User: The target is a pyridoxamine 5'-phosphate oxidase N-terminal domain-containing protein: MIHPELKEALDAMLGDPEHWVHVGTVTPTGEPHVTPVMLAYDDEHLYLSLTGRTKKANLEHDPRVCLSMARDGDIAHVIVWGEVTMREDEWAQERWEFAMRHILGEQGLEQQRRPLTREGTSLGVVTPKRWRVFGLGPGPGS

The starting binder is a 64-residue minibinder: GYLKFSFEGDVFFVPVDPKKDTADDIAARAKEQMDDIDVTVSAEGNNLRVVDPDGKVFLFPIKF

Structure prediction before any mutation:
């Protein structure tokens, strides 16, 4: 289960499915690598679709990840540190399709649907370890 | 401005000069950003044509 504080922050930051986040990974030589990605989540996990060779090689070597998200016209900012497990099994296929449907809608999923493979596209299952929430208002009444 | 699109969860922002860039220029620039992904990228009319190793074709409108 995602911690309720983090779940509330994700709901606030990613209510518009067209919002993107920045994902940071660590290269085999210890350098930071950051690229823009779409992020999906449910009550239990955060999900990445991992197609680019660099991110996959980095995560194969070092599973640590940092997700940074902000909103246009707002000071709100959320950072999540966690670890990624890459999966391509039947469960991962179903969750990847859930994620892509959430991000792109049904038509986008139909356009981009593909079987997951370690050599192609993997589902990245993010386990949050630590997070920081900045600029979001208090809970009830907002 | 920029052409924004997503492919399999990655997001791309391709800089565009509407006065000078052709569709071929934009496609070449998109391929540079997608170099990390095993695809070919070309222009097909007013679309980016992205082809994966299995030959599946994806079309993204060139608009900005």

Where do they meet?

Advisor: The binder's first two strands and their connecting turn lie against target Trp20, Pro36 to Met38, Ser49 and Thr51. A binder loop meets target Gly52 to Thr54, while its fourth and fifth strands reach target Gln111 to Arg114. All structures and binding outcomes here are computed, not measured.

User: What does tyrosine in place of the binder's Glu8 do? The glutamate packs against target Thr51 and forms a salt bridge with Arg114.

Advisor: Predicted affinity rises, and this becomes the parent sequence, the basis for further trials. Tyr8 keeps the backbone hydrogen bonds to target Ser49, Thr51 and Gln112 and adds packing against Gln112. The ring's broader surface probably outweighs losing the salt bridge and binder Leu59's bond to target Gln111.

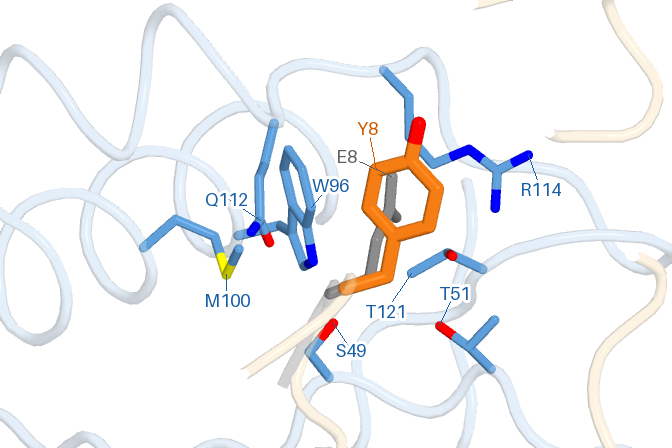
Tyrosine (orange) in place of Glu8 (gray), with target residues including Thr51, Gln112 and Arg114 in blue. These views use one predicted model apiece and draw its polar contacts as dashes; some don't hold up in repeat predictions, and the text doesn't count them.

User: What about leucine in place of Ser6, with alanine in place of Phe60? The serine rests on target Met38, and the phenylalanine grazes Gln112.

Advisor: The pair is computed to be unfavorable. Leu6 additionally reaches target Leu104, while Ala60 makes no lasting contact. Removing the ring may weaken the binder's own packing, but either substitution could be responsible.

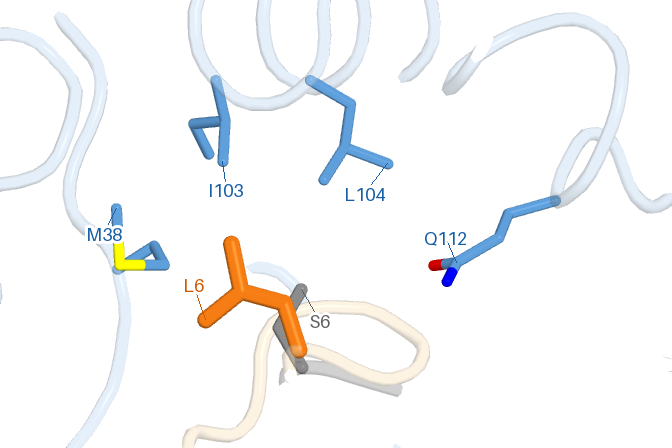
Leucine in place of Ser6, near target Met38 and Leu104.

User: And alanine in place of both Ser6 and Phe13? That phenylalanine lies against target Trp20 and Pro36.

Advisor: Predicted affinity falls sharply. Ala6 keeps the serine's contacts, but Ala13 only brushes Trp20, and binder Lys4 loses its hold on target Glu18 and Trp20. Lost aromatic packing is the likelier cause, though it is not isolated.

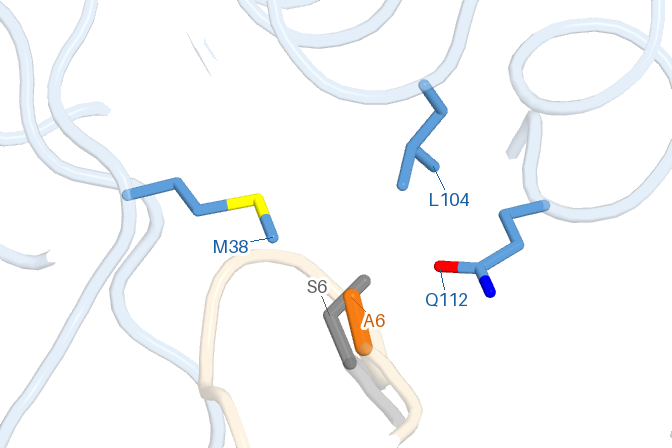
Alanine in place of Ser6, near target Met38 and Gln112.

User: Suppose there is glutamine in place of Lys4 and tryptophan in place of Asp54? The lysine bonds to target Glu18 and leans on Trp20; the aspartate just reaches Arg114.

Advisor: That is computed to be strongly unfavorable. No reliable bound arrangement emerges, so new contacts cannot be read. Both substitutions remove a charge near an opposite one, which may matter.

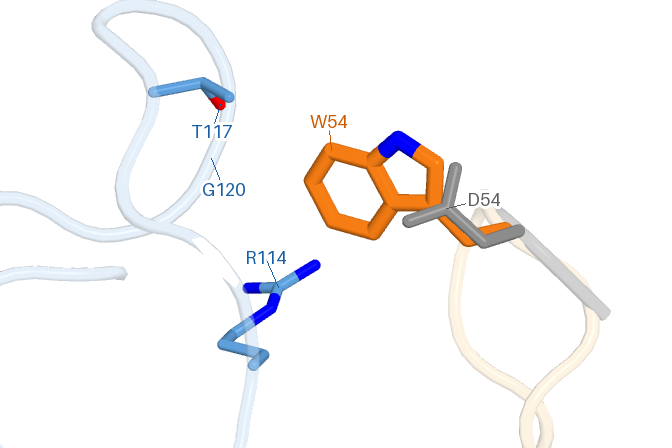
Tryptophan in place of Asp54, overlaid on the parent's pose near target Arg114.

User: How about valine in place of Phe13, which covers target Trp20 and Pro36, plus glutamate in place of Asp52, which skims Arg114?

Advisor: Predicted affinity falls. Glu52 forms a salt bridge with Arg114, but Val13 no longer reaches Pro36, and binder Lys56 loses its bond to target Arg113. Valine may be too small, although the pairing leaves that uncertain.

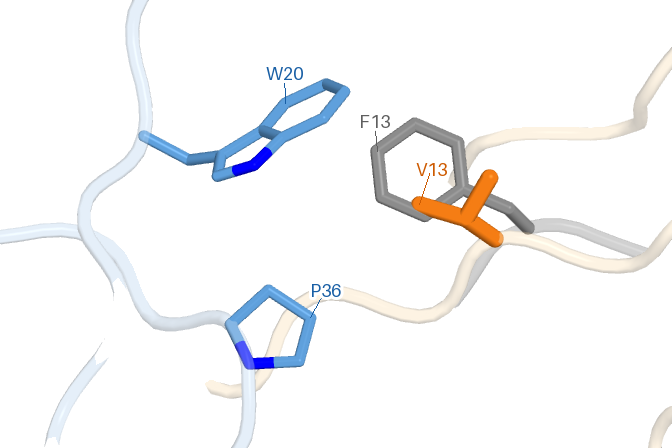
Valine in place of Phe13, beside target Trp20 and Pro36.

User: Lys56 hydrogen-bonds to the backbone of target Gln111 and Arg113. What happens with valine in place of Lys56?

Advisor: The substitution is computed to be unfavorable. Val56 has no persistent contact, presumably because it lacks lysine's reach and its amino group for bonding to backbone carbonyls.

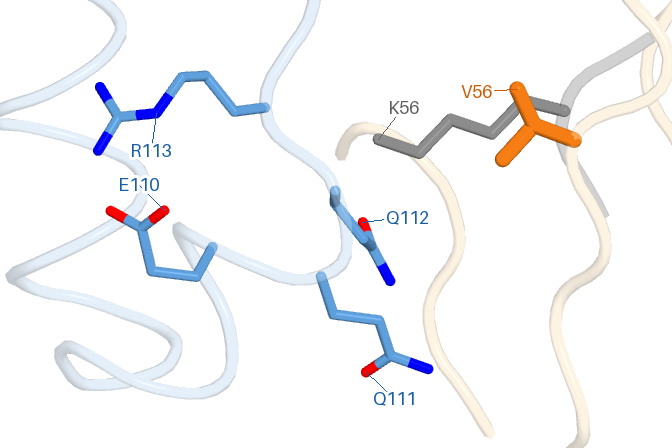
Valine in place of Lys56, near target Gln111 and Arg113.

User: And isoleucine in place of Val11, with leucine in place of Asp36? The valine sits against target Trp20 and Pro36 to Met38. The aspartate hydrogen-bonds to target Arg53 and Thr54.

Advisor: There is a large fall in predicted affinity. Ile11 retains the valine's contacts, but Leu36 loses the hydrogen bonds, and binder Asp35 and Ile37 also let go. This points toward position 36 without proving it.

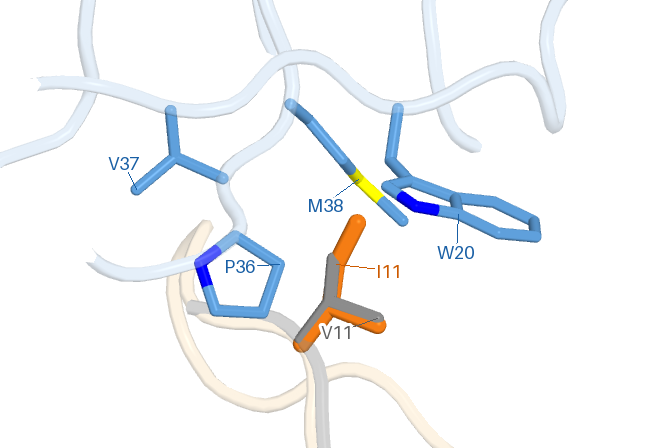
Isoleucine in place of Val11, beside target Trp20, Pro36, Val37 and Met38.

User: Does threonine in place of Ser6 matter? Besides touching target Met38, the serine bonds through its backbone to Gln112.

Advisor: Predicted affinity is essentially unchanged. Thr6 trades Met38 for target Leu104 and keeps the backbone bond, which needs no particular side chain.

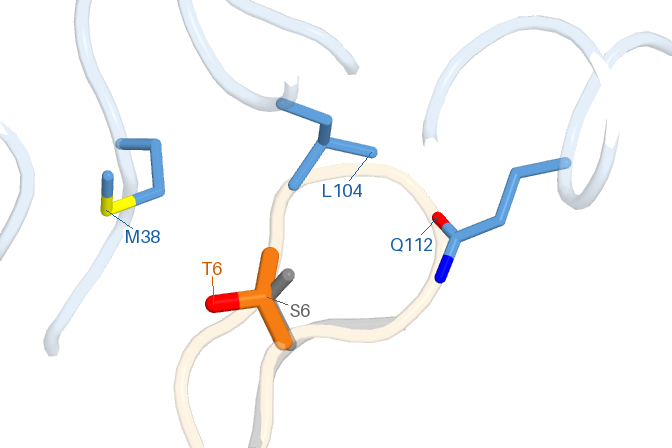
Threonine in place of Ser6, near target Met38, Leu104 and Gln112.

User: What about tyrosine in place of Asp36, which nestles against target Gly52 to Thr54?

Advisor: Predicted affinity falls. Tyr36 keeps the Gly52 contact and the backbone bond to Arg53, but loses the side-chain hydrogen bonds. Aspartate probably caps the start of this target helix, accepting bonds from exposed backbone NH groups as neither tyrosine nor leucine can.

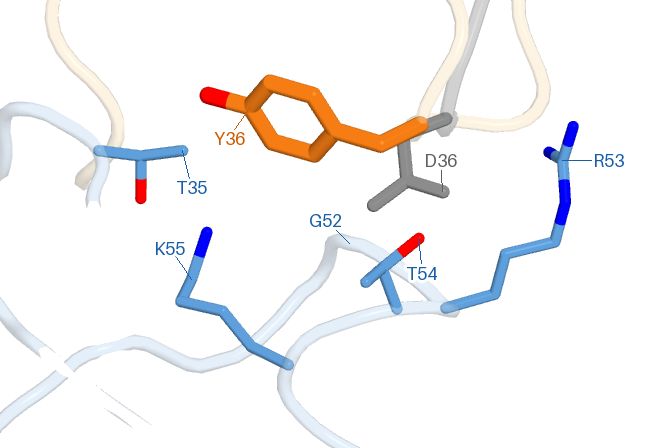
Tyrosine in place of Asp36, beside target Gly52, Arg53 and Thr54.

User: And histidine in place of Lys56, the partner of target Gln111 and Arg113?

Advisor: It is computed to be unfavorable. Like valine, His56 makes no steady contact. Polarity alone seems insufficient without lysine's length and charge.

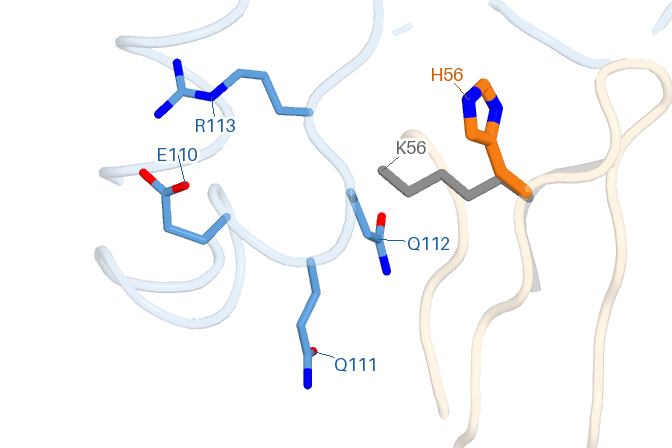
Histidine in place of Lys56, near target Gln111 and Arg113.

User: What does asparagine in place of Ser6 do, next to target Met38 and Gln112?

Advisor: Predicted affinity holds about level, so the parent sequence stays. Asn6 keeps those contacts and adds target Leu104. Small polar residues appear interchangeable here.

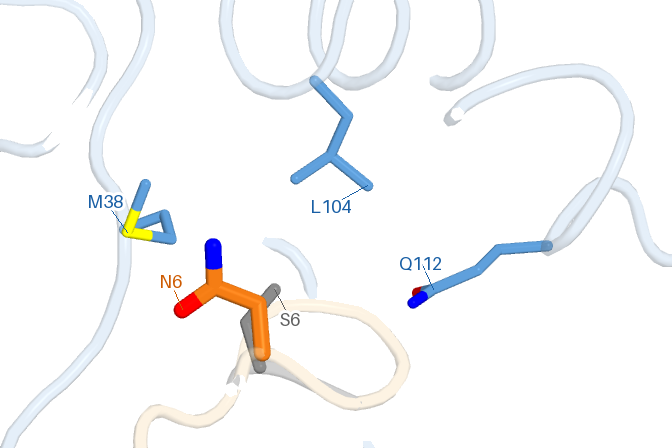
Asparagine in place of Ser6, near target Met38, Leu104 and Gln112.

User: Phe58 packs against target Gln112. How does leucine in place of Phe58 fare?

Advisor: It is computed to be favorable and joins Tyr8 in the parent sequence. Leu58 still meets Gln112, while binder Asp10 bonds to target Gly52 and binder Asp54 pairs with target Arg114. Those bonds also appear with Asn6, without benefit, so the contacts do not explain the gain.

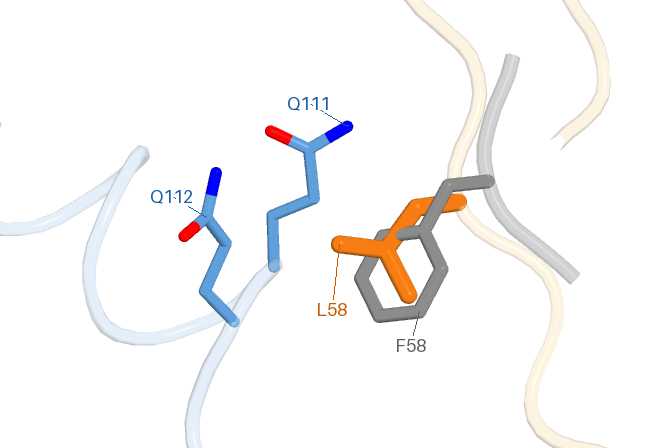
Leucine in place of Phe58, beside target Gln111 and Gln112.

User: And isoleucine in place of Leu59, whose backbone bonds to target Gln111 in this parent?

Advisor: Predicted affinity barely moves, and leucine stays. Ile59 keeps the bond, as suits a similar hydrophobic residue in a strand.

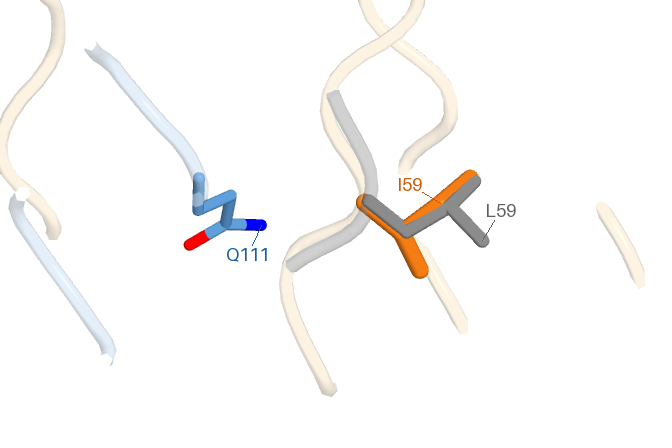
Isoleucine in place of Leu59, near target Gln111.

User: What about lysine in place of Asp35, whose backbone bonds to target Arg53, together with glutamate in place of Asp52, at the edge of target Arg114?

Advisor: Together they are computed to be unfavorable. Lys35 keeps the bond and Glu52 pairs with Arg114, but binder Asp54 loses that pairing, and Tyr8 trades target Thr51 for Trp96. The acids may compete, or lysine may repel Arg53; the trial cannot separate these.

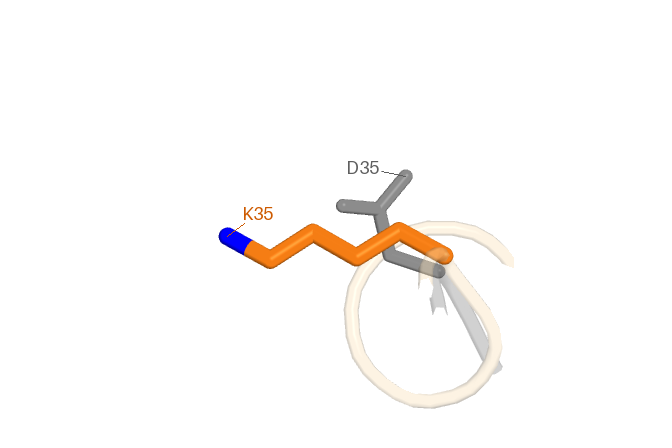
Lysine in place of Asp35, with no target residue close enough to draw.

User: And aspartate in place of Leu59, with its backbone bond to target Gln111?

Advisor: Predicted affinity falls. That bond disappears, along with binder Asp54's salt bridge. Aspartate suits strands poorly and may unsettle this one, whereas isoleucine preserves it.

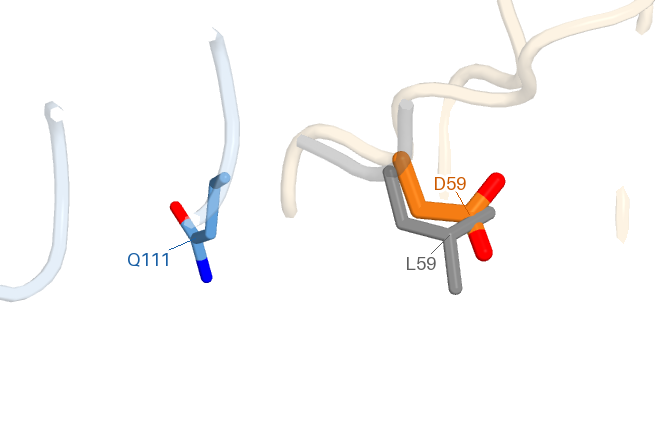
Aspartate in place of Leu59, near target Gln111.

User: Phe60 only brushes target Gln112. What happens with tyrosine in place of Phe60?

Advisor: The result is computed to be unfavorable, even though Tyr60 hydrogen-bonds to Gln112. The contacts offer no explanation; perhaps shedding water from the hydroxyl costs more than the bond repays.

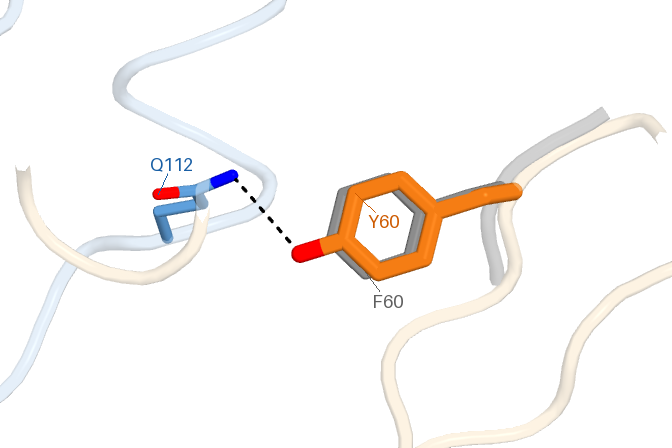
Tyrosine in place of Phe60, near target Gln112.

User: How about aspartate in place of Ile37, which rests on target Thr51?

Advisor: Predicted affinity falls. Asp37 loses contact, and binder Asp35 and Asp36 lose their backbone bonds to target Arg53, although binder Asp38 gains a salt bridge with it. Isoleucine's hydrophobic packing probably positions the loop.

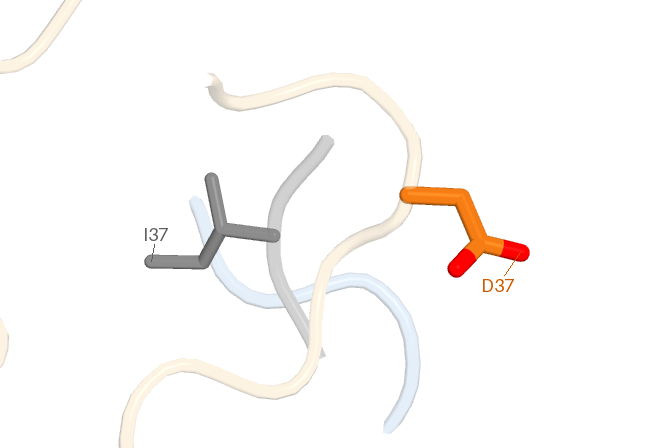
Aspartate in place of Ile37, with the old binder overlaid on the new pose and no target residue near enough to draw.

User: And alanine in place of Lys31, with aspartate in place of Pro53? The lysine makes no lasting target contact, and the proline grazes target Arg114.

Advisor: Predicted affinity rises, and both are kept. Ala31 stays clear of the target, while Asp53 forms a salt bridge with Arg114. Binder Asp38 also pairs with target Arg53, and Val11 loses target Trp20. Better charge matching is plausible, but neither substitution can be credited alone.

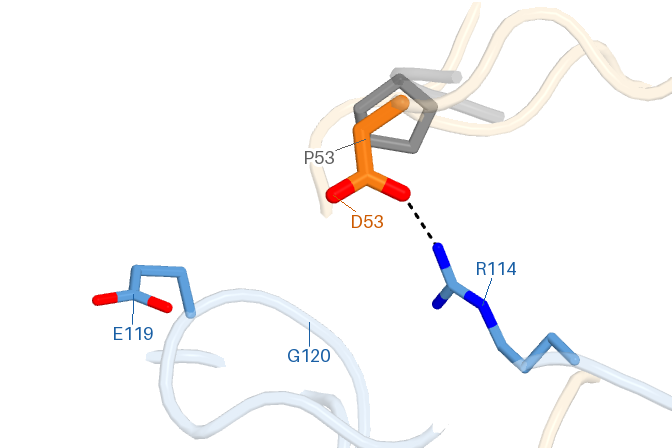
Aspartate in place of Pro53, near target Arg114, Glu119 and Gly120.

User: Which design is best overall?

Advisor: The one carrying Tyr8, Ala31, Asp53 and Leu58, with predicted affinity far above the start and a confidently modelled interface: GYLKFSFYGDVFFVPVDPKKDTADDIAARAAEQMDDIDVTVSAEGNNLRVVDDDGKVLLFPIKF

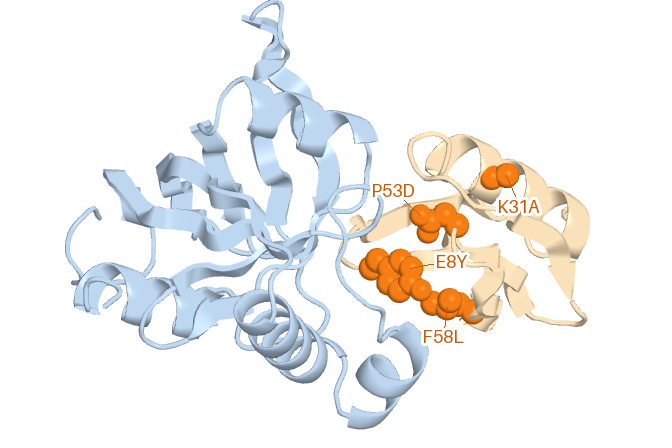
The final complex, with the target pale blue, the binder pale orange and the substituted side chains as orange spheres.

User: So what does this target want from a binder?

Advisor: The predictions favor backbone pairing from binder Gly9 and Val11 to target Met38 and Pro36, with tyrosine at position 8 against target Thr51, Gln112 and Arg114. They favor aspartate at 36 to cap the target helix, hydrophobic isoleucine at 37, lysine at 56 for the target's backbone carbonyls, leucine at 58, and leucine or isoleucine at 59. Position 6 accepts small polar residues.

Paired substitutions suggest, less firmly, keeping Lys4 and Phe13 around target Trp20 and placing aspartates at binder positions 52 to 54 beside target Arg114.

The predictions disfavor bulky residues at 36, shorter ones at 56, aspartate at 37 or 59, and tyrosine at 60. An added hydrogen bond or salt bridge does not by itself ensure higher predicted affinity.